User: The target is a bacterial blue (type 1) copper domain-containing protein, and the binder is a nanobody.

Target sequence: MKFTTDRIEVTAGTTVRWTNNDQLQHTVTATDGSWDSGLINPGGSWTHTFTQPGEYSFHCTPHPFMKGVVVVRQP

Starting nanobody: QVQLQESGGGLVQAGGSLRLSCTTSGFISNIVFVSWFRQAPGEEREFVGAINLRTDLTYYADSVKGRFTISRDNAKNTFYLQMNSLKTEDTAVYYCAAYEYDSSSGESSYYWGQGTQVTVSS

Predicted starting complex, target first:
């Protein structure tokens, strides 16, 4: 079980959309806890806008070994 | 390190209620969220619900939504799982887990309790 794309590279100001194409509920939850989608049902999606450059690790709370990172670069 | 101790399990009739406790100890300042899981005999571990300690968001698996509530008592370093309208399919060993993130080192850790048995009889 894993995110389809575990590394996402975008520029600051980009809105990222996660879509759950799995049969289980998932979350996208910041490693530091600062943002959290809550449970995303199968077929559902959640968006988050990244305004500051940096690396933002995330995981799935029900499946904590399911990890990813968003790399946000300067425009 | 973080240590977790569940308590409050037992035998309860269907339709009844039970409150589980998860007491945290050790170095707890870096805990980011606390989750509840359960495992029935012969089945995979199942997510029950979680509380994000940074945002105060709580969320629950569909199988328990509306019946279970997570809360906390910061003075006692304790998290609760209030279980109402219990069904026989809620019978399982219930575990709490804590996710720790240390921003200074960039390291994360996941800690589990030993579990507490909940048995719901018809």
């Amino acid at each position: 079980m894993k995110f389809t794309t575990d590394r996402i590279e975008v520029t600051a100001g980009t809105t990222v959309r996660w879509t759950n194409n799995d049969q289980l509920q998932h979350t996208v939850t910041a490693t530091d806890g600062s943002w959290d989608s809550g449970l995303i049902n199968p077929g559902g999606s959640w968006t988050h806008t990244f305004t500051q450059p940096g690396e933002y690790s995330f995981h799935c709370t029900p499946h904590p070994f399911m990890k990813g990172v968003v790399v946000v670069r300067q425009p | 390190q973080v240590q977790l101790q569940e308590s409050g399990g037992g035998l309860v009739q269907a339709g009844g209620s039970l409150r589980l406790s998860c007491t945290t100890s050790g170095f707890i300042s870096n805990i980011v969220f606390v989750s509840w899981f359960r495992q029935a005999p012969g089945e995979e571990r199942e997510f029950v619900g979680a509380i994000n300690l940074r945002t105060d968001l709580t969320y629950y698996a569909d199988s328990v939504k509306g019946r279970f509530t997570i809360s906390r008592d910061n003075a006692k370093n304790t998290f609760y799982l209030q279980m109402n309208s219990l069904k026989t399919e809620d019978t399982a060993v219930y575990y709490c887990a804590a996710y720790e993130y240390d921003s200074s080192s960039g390291e994360s850790s996941y800690y589990w309790g030993q579990g507490t048995q909940v048995t719901v009889s018809s």

How does this design sit on the target?

Expert: It covers a surface made mostly of loops. Numbering runs sequentially along each chain, without an antibody scheme. In CDR2, Tyr59 lies against the target's Thr27, Asp36, Gly38, Leu39 and Thr61, while Asn52, Arg54 and Leu57 meet the target around Gly33 and Asp36. CDR1 and CDR3 share the area around the target's Asp32 and His59, and the framework's Phe37 and Phe47 rest on the target's Pro62.

All structures and binding effects here are computed, and none has been tested by experiment.

User: What does Y110I do?

Expert: Tyr110 in CDR3 rests on the target's Pro64. With isoleucine, predicted binding is essentially unchanged, so the starting design remains the parent, the one on which mutants are built. Ile110 still meets Pro64, with some contacts shifting elsewhere, which suggests that either nonpolar side chain can cover this proline.

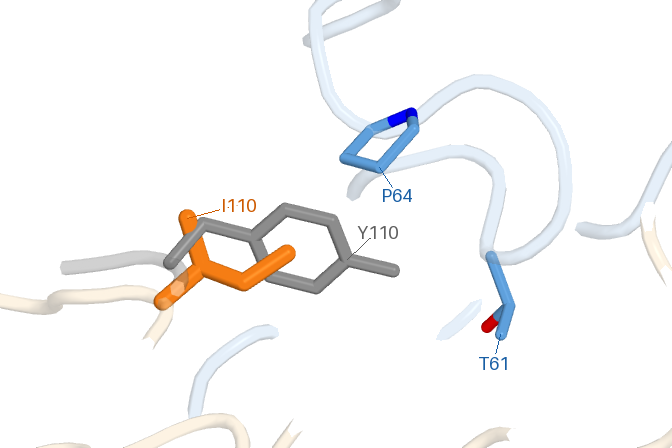
Y110I near the target's Thr61 and Pro64, with the old side chain gray, the new one orange and target residues blue. These views use one predicted model apiece and draw its polar contacts as dashes; a bond that most other predictions lack is treated as absent in the text.

User: What about L57K?

Expert: Leu57 in CDR2 lies against the target's Asp36. The mutation reduces predicted binding. Lys57 makes a hydrogen bond to the backbone of Asp36, which may not repay the loss of leucine's packing.

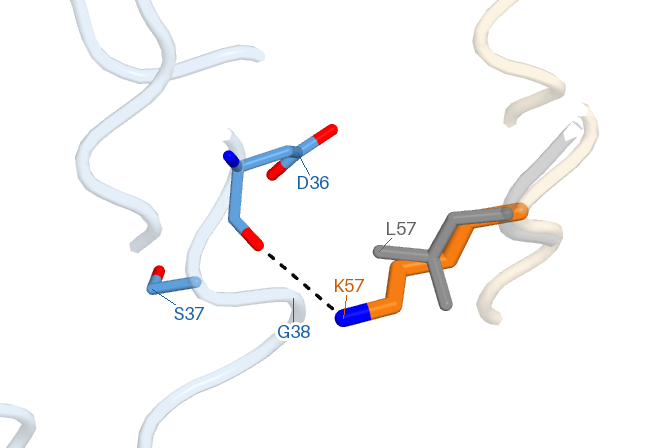
L57K beside the target's Asp36, Ser37 and Gly38.

User: And V32R, in CDR1?

Expert: Val32 touches the target's Asp32. Predicted binding is reduced in this mutant. Arg32 touches the same aspartate without forming a salt bridge, and the binder's Phe33 shifts from the target's Thr61 to Thr29 and Gly33. The new charge probably gives up contact with water for little return.

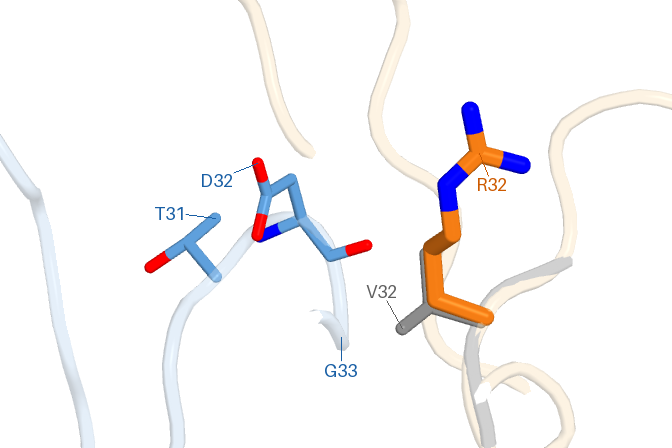
V32R with the target's Thr31, Asp32 and Gly33.

User: How does Y59G fare?

Expert: Besides its broad packing, the binder's Tyr59 hydrogen-bonds to the target's Asp36 and Thr61. Glycine greatly reduces predicted binding, and the mutant cannot be placed reliably on the target. Removing both ring and hydroxyl likely takes away a central anchor.

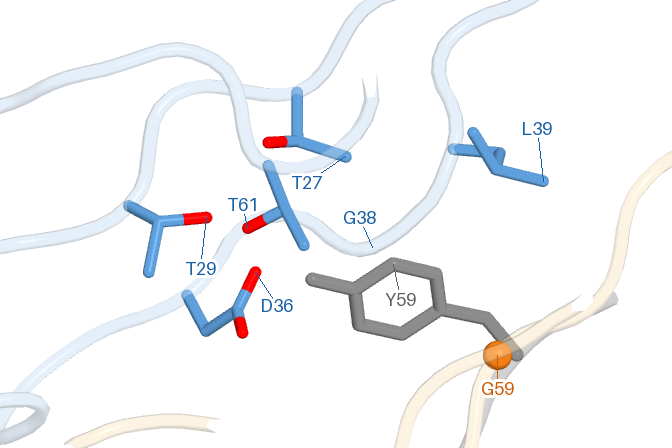
Y59G laid onto the parent's pose, among the target's Thr27, Asp36, Leu39 and Thr61.

User: What happens with S108Y?

Expert: Ser108 in CDR3 only grazes the target's Lys67. Predicted binding is reduced with tyrosine, even though Tyr108 lies against Lys67 and hydrogen-bonds to it. The contacts do not explain the decline.

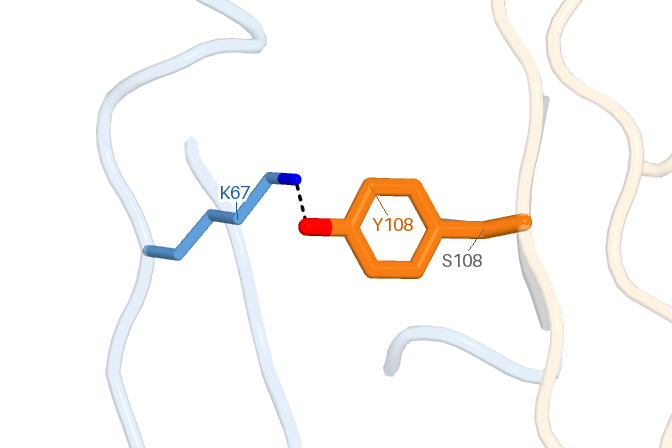
S108Y next to the target's Lys67.

User: And with Y101R?

Expert: Tyr101 in CDR3 covers the target's Thr31 and Asp32. There is a large reduction in predicted binding, and no dependable arrangement of the complex emerges. Although arginine could in principle pair with the aspartate, this spot seems to need the flat aromatic surface.

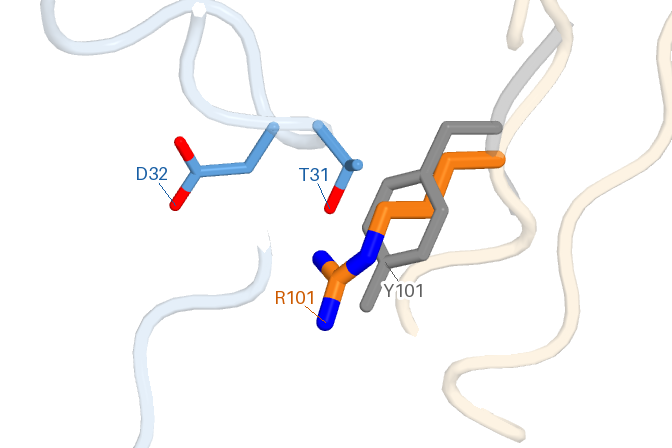
Y101R at the target's Thr31 and Asp32.

User: What is the effect of T55I?

Expert: Thr55 in CDR2 is just within reach of the target's Gly33 and Ser34. Predicted binding improves, and this mutant becomes the parent. Ile55 settles against Ser34, and the binder's Asn52 gains packing on Gly33. In CDR1, Phe33 trades the target's Thr61 for Thr29 and Gly33, while Val32 leaves the target's Asp32. Isoleucine keeps threonine's branching near the backbone and adds nonpolar surface, so it plausibly fills a gap while preserving the loop's shape.

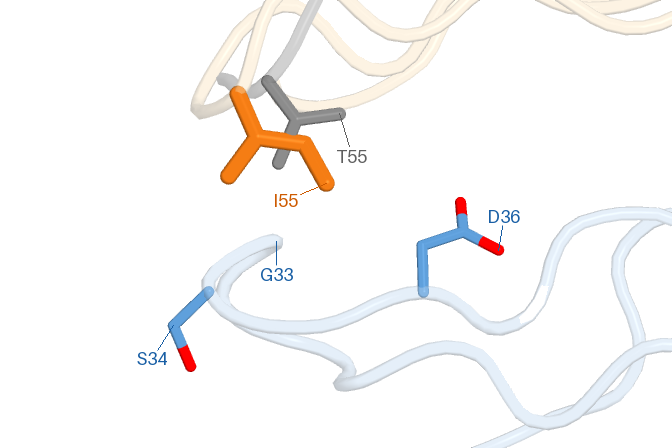
T55I beside the target's Gly33, Ser34 and Asp36.

User: What does I55P do at that position?

Expert: The parent's Ile55 sits against the target's Ser34. Proline sharply reduces predicted binding and leaves the nanobody's placement uncertain. Its ring restricts the backbone and removes an amide hydrogen, which may distort CDR2.

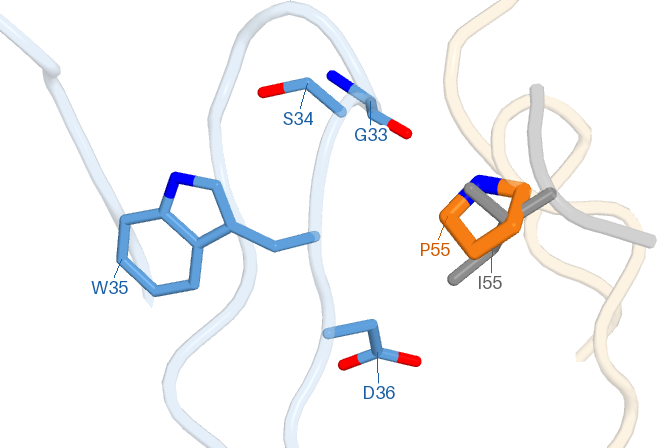
I55P with the target's Gly33, Ser34, Trp35 and Asp36.

User: How about I28T?

Expert: Ile28 in CDR1 has no consistent contact with the target. Predicted binding stays about the same, and the mutation is not carried forward. Thr28 makes no lasting contact either, presumably why the change in polarity matters little.

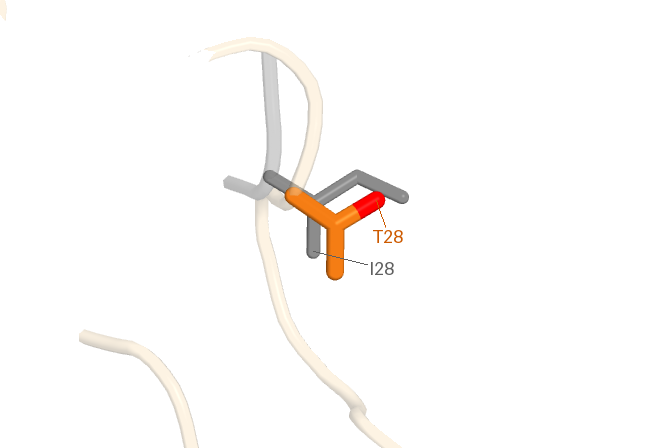
I28T, with no target residue close enough to be drawn.

User: What comes of I55Y?

Expert: This replaces the isoleucine resting on the target's Ser34. Predicted binding is strongly reduced, and the modeled complex is too uncertain to read contacts from. A long, rigid ring may be too bulky for the space that isoleucine fills.

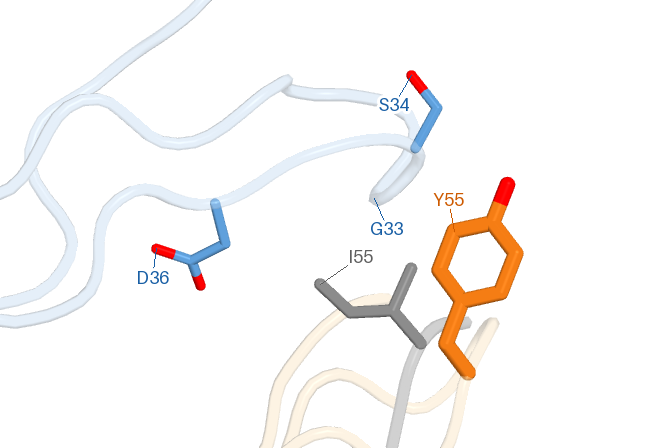
I55Y near the target's Gly33, Ser34 and Asp36.

User: And Y59N?

Expert: The binder's Tyr59 spans the target patch around Leu39 and hydrogen-bonds to Asp36 and Thr61 there. With asparagine, predicted binding is greatly reduced, and no convincing binding mode appears. Asparagine can form hydrogen bonds, but like glycine it lacks the reach and broad face that this position apparently needs.

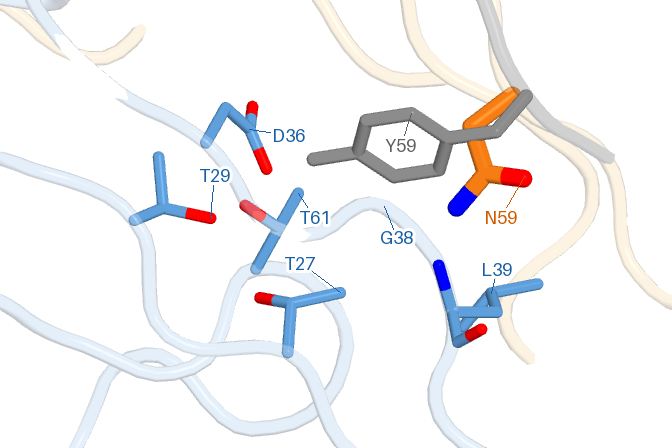
Y59N laid onto the parent's pose, with the target's Thr27, Asp36, Leu39 and Thr61.

User: How does I55R compare with the parent?

Expert: The contact at stake is again Ile55 on the target's Ser34. Arginine reduces predicted binding. It still reaches Ser34, but the binder's Asn52 no longer packs against the target's Gly33. Taken with threonine, proline and tyrosine, this points to a preference for a branched, nonpolar side chain of moderate size.

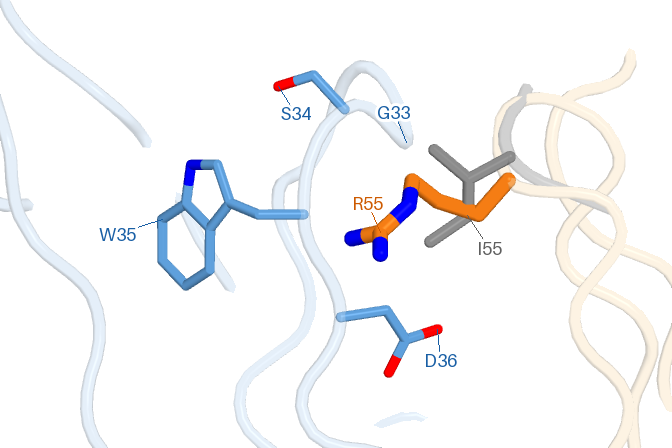
I55R alongside the target's Gly33, Ser34, Trp35 and Asp36.

User: What does L57K do now that the parent carries Ile55?

Expert: Leu57 still leans on the target's Asp36. This time predicted binding is about unchanged, and the parent keeps leucine. Lys57 hydrogen-bonds to the target's backbone at both Asp36 and Ser37. The added bond to Ser37 may offset the lost packing, which would account for the milder result than in the starting design.

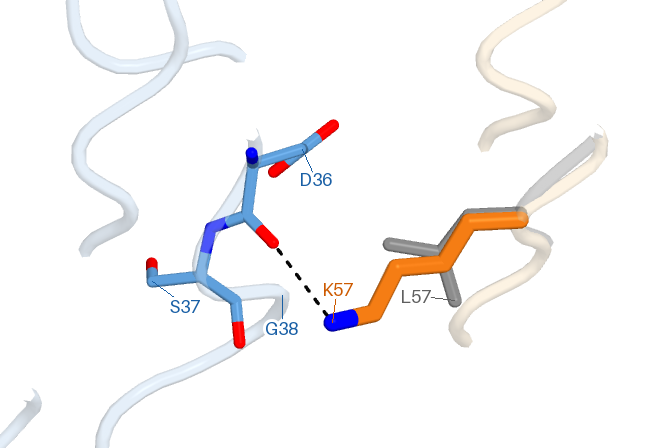
L57K in the Ile55 parent, by the target's Asp36, Ser37 and Gly38.

User: What about N52H?

Expert: Asn52 in CDR2 fits against the target's Gly33, hydrogen-bonding to its backbone and to the target's Asp36. Histidine reduces predicted binding by a wide margin, and no trustworthy pose results. The larger ring probably cannot reproduce the way the small amide bridges those two partners.

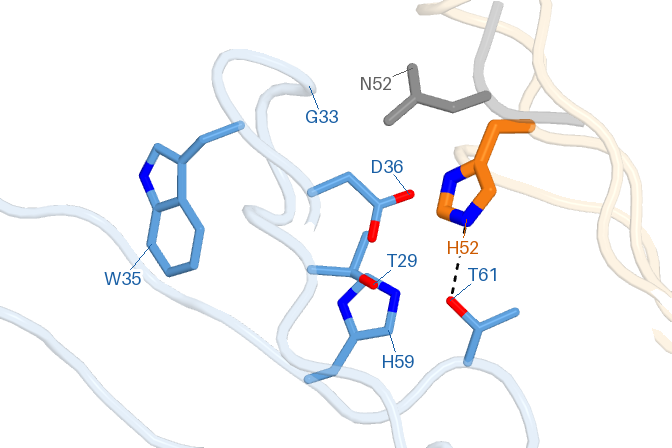
N52H among the target's Thr29, Gly33, Asp36 and His59.

User: And Y99R?

Expert: Tyr99 in CDR3 lies against the target's Thr31 and His59. Predicted binding is improved, so Arg99 joins Ile55 in the parent. Arginine keeps both contacts, and the binder's Arg54 now touches the target's Ser34. A flexible, positive side chain may suit a surface that includes Asp32, although no salt bridge appears and the contacts alone do not settle the cause.

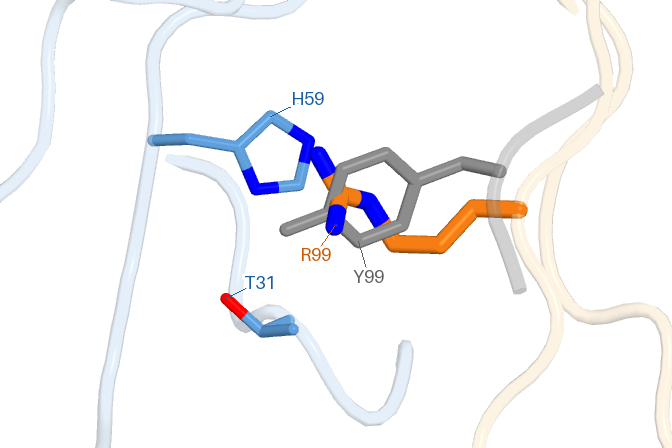
Y99R at the target's Thr31 and His59.

User: What happens with F33I?

Expert: In this parent, Phe33 of CDR1 rests on the target's Thr29. The mutation improves predicted binding and is carried forward with Ile55 and Arg99. Ile33 only brushes the target's Thr29, His59 and Thr61, but the binder's Arg99 gains a hydrogen bond to His59. The smaller side chain may help by leaving the arginine room to settle.

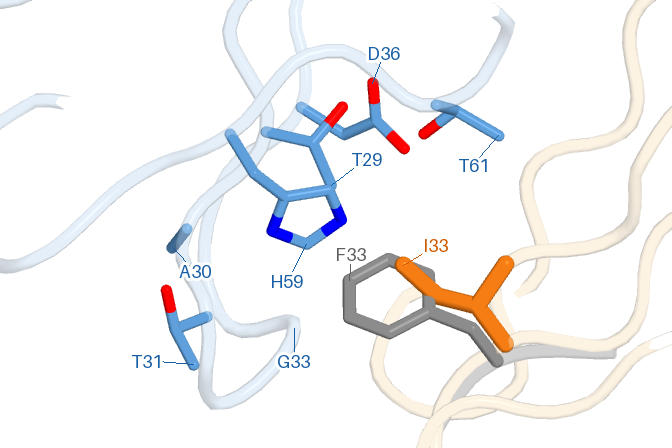
F33I near the target's Thr29, Thr31, His59 and Thr61.

User: How does R99F fare?

Expert: The binder's Arg99 now touches the target's Thr31 and His59 and hydrogen-bonds to the histidine. Phenylalanine gives reduced predicted binding. It retains the packing, but its ring cannot make that bond, and the binder's Arg54 loses both a hydrogen bond to the target's Asp32 backbone and its contact with Ser34. These losses likely contribute together.

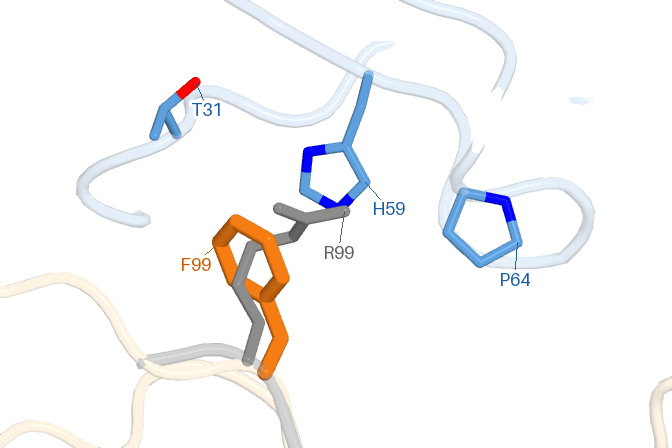
R99F with the target's Thr31, His59 and Pro64.

User: And R99Y?

Expert: This restores the starting residue in place of the arginine on the target's Thr31 and His59. Predicted binding is greatly reduced. Tyr99 touches both but makes no hydrogen bond to His59, while the binder's Phe47 parts from the target's Thr61, and Arg54 from the target's Ser34. The gap between tyrosine and arginine is wider than it is with Phe33, suggesting that the benefit of Ile33 depends on Arg99.

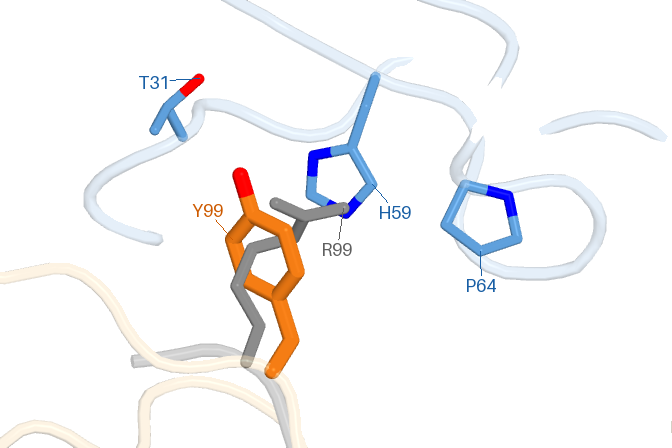
R99Y beside the target's Thr31, His59 and Pro64.

User: Which design is best overall?

Expert: The one carrying F33I, T55I and Y99R. Its predicted binding is greatly improved over the start, and its interface is modeled with confidence.

Final nanobody: QVQLQESGGGLVQAGGSLRLSCTTSGFISNIVIVSWFRQAPGEEREFVGAINLRIDLTYYADSVKGRFTISRDNAKNTFYLQMNSLKTEDTAVYYCAAREYDSSSGESSYYWGQGTQVTVSS

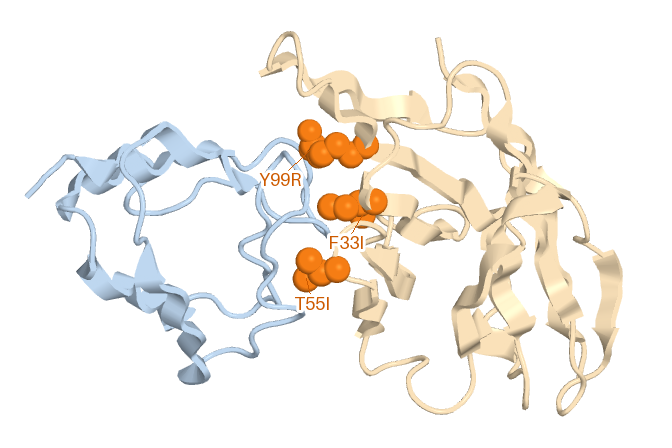
The whole final complex, with the target pale blue, the binder pale orange and the side chains that differ from the start as orange spheres.

User: What does this target want from a binder?

Expert: The predictions favor a CDR2 anchored by Tyr59, whose ring and hydrogen bonds engage the target around Asp36 and Thr61, and by the small amide of Asn52, bridging the target's Gly33 and Asp36. Binder position 55 does best with branched, nonpolar isoleucine against the target's Ser34. In CDR3, they favor aromatic Tyr101 over the target's Thr31 and Asp32, and Arg99 bonded to the target's His59, paired with the smaller isoleucine at binder position 33. The framework's Phe37 and Phe47 cover the target's Pro62, though no mutant tests them. Binder positions 28 and 110 tolerate the changes tried.

The predictions argue against shrinking the binder's Tyr59, putting histidine at 52, placing proline or a large residue at 55, or returning an aromatic ring to 99. They also discourage adding positive charge merely because a target aspartate is close, since binder positions 32, 57 and 101 gain nothing from it. As S108Y shows, extra contacts alone need not improve predicted binding.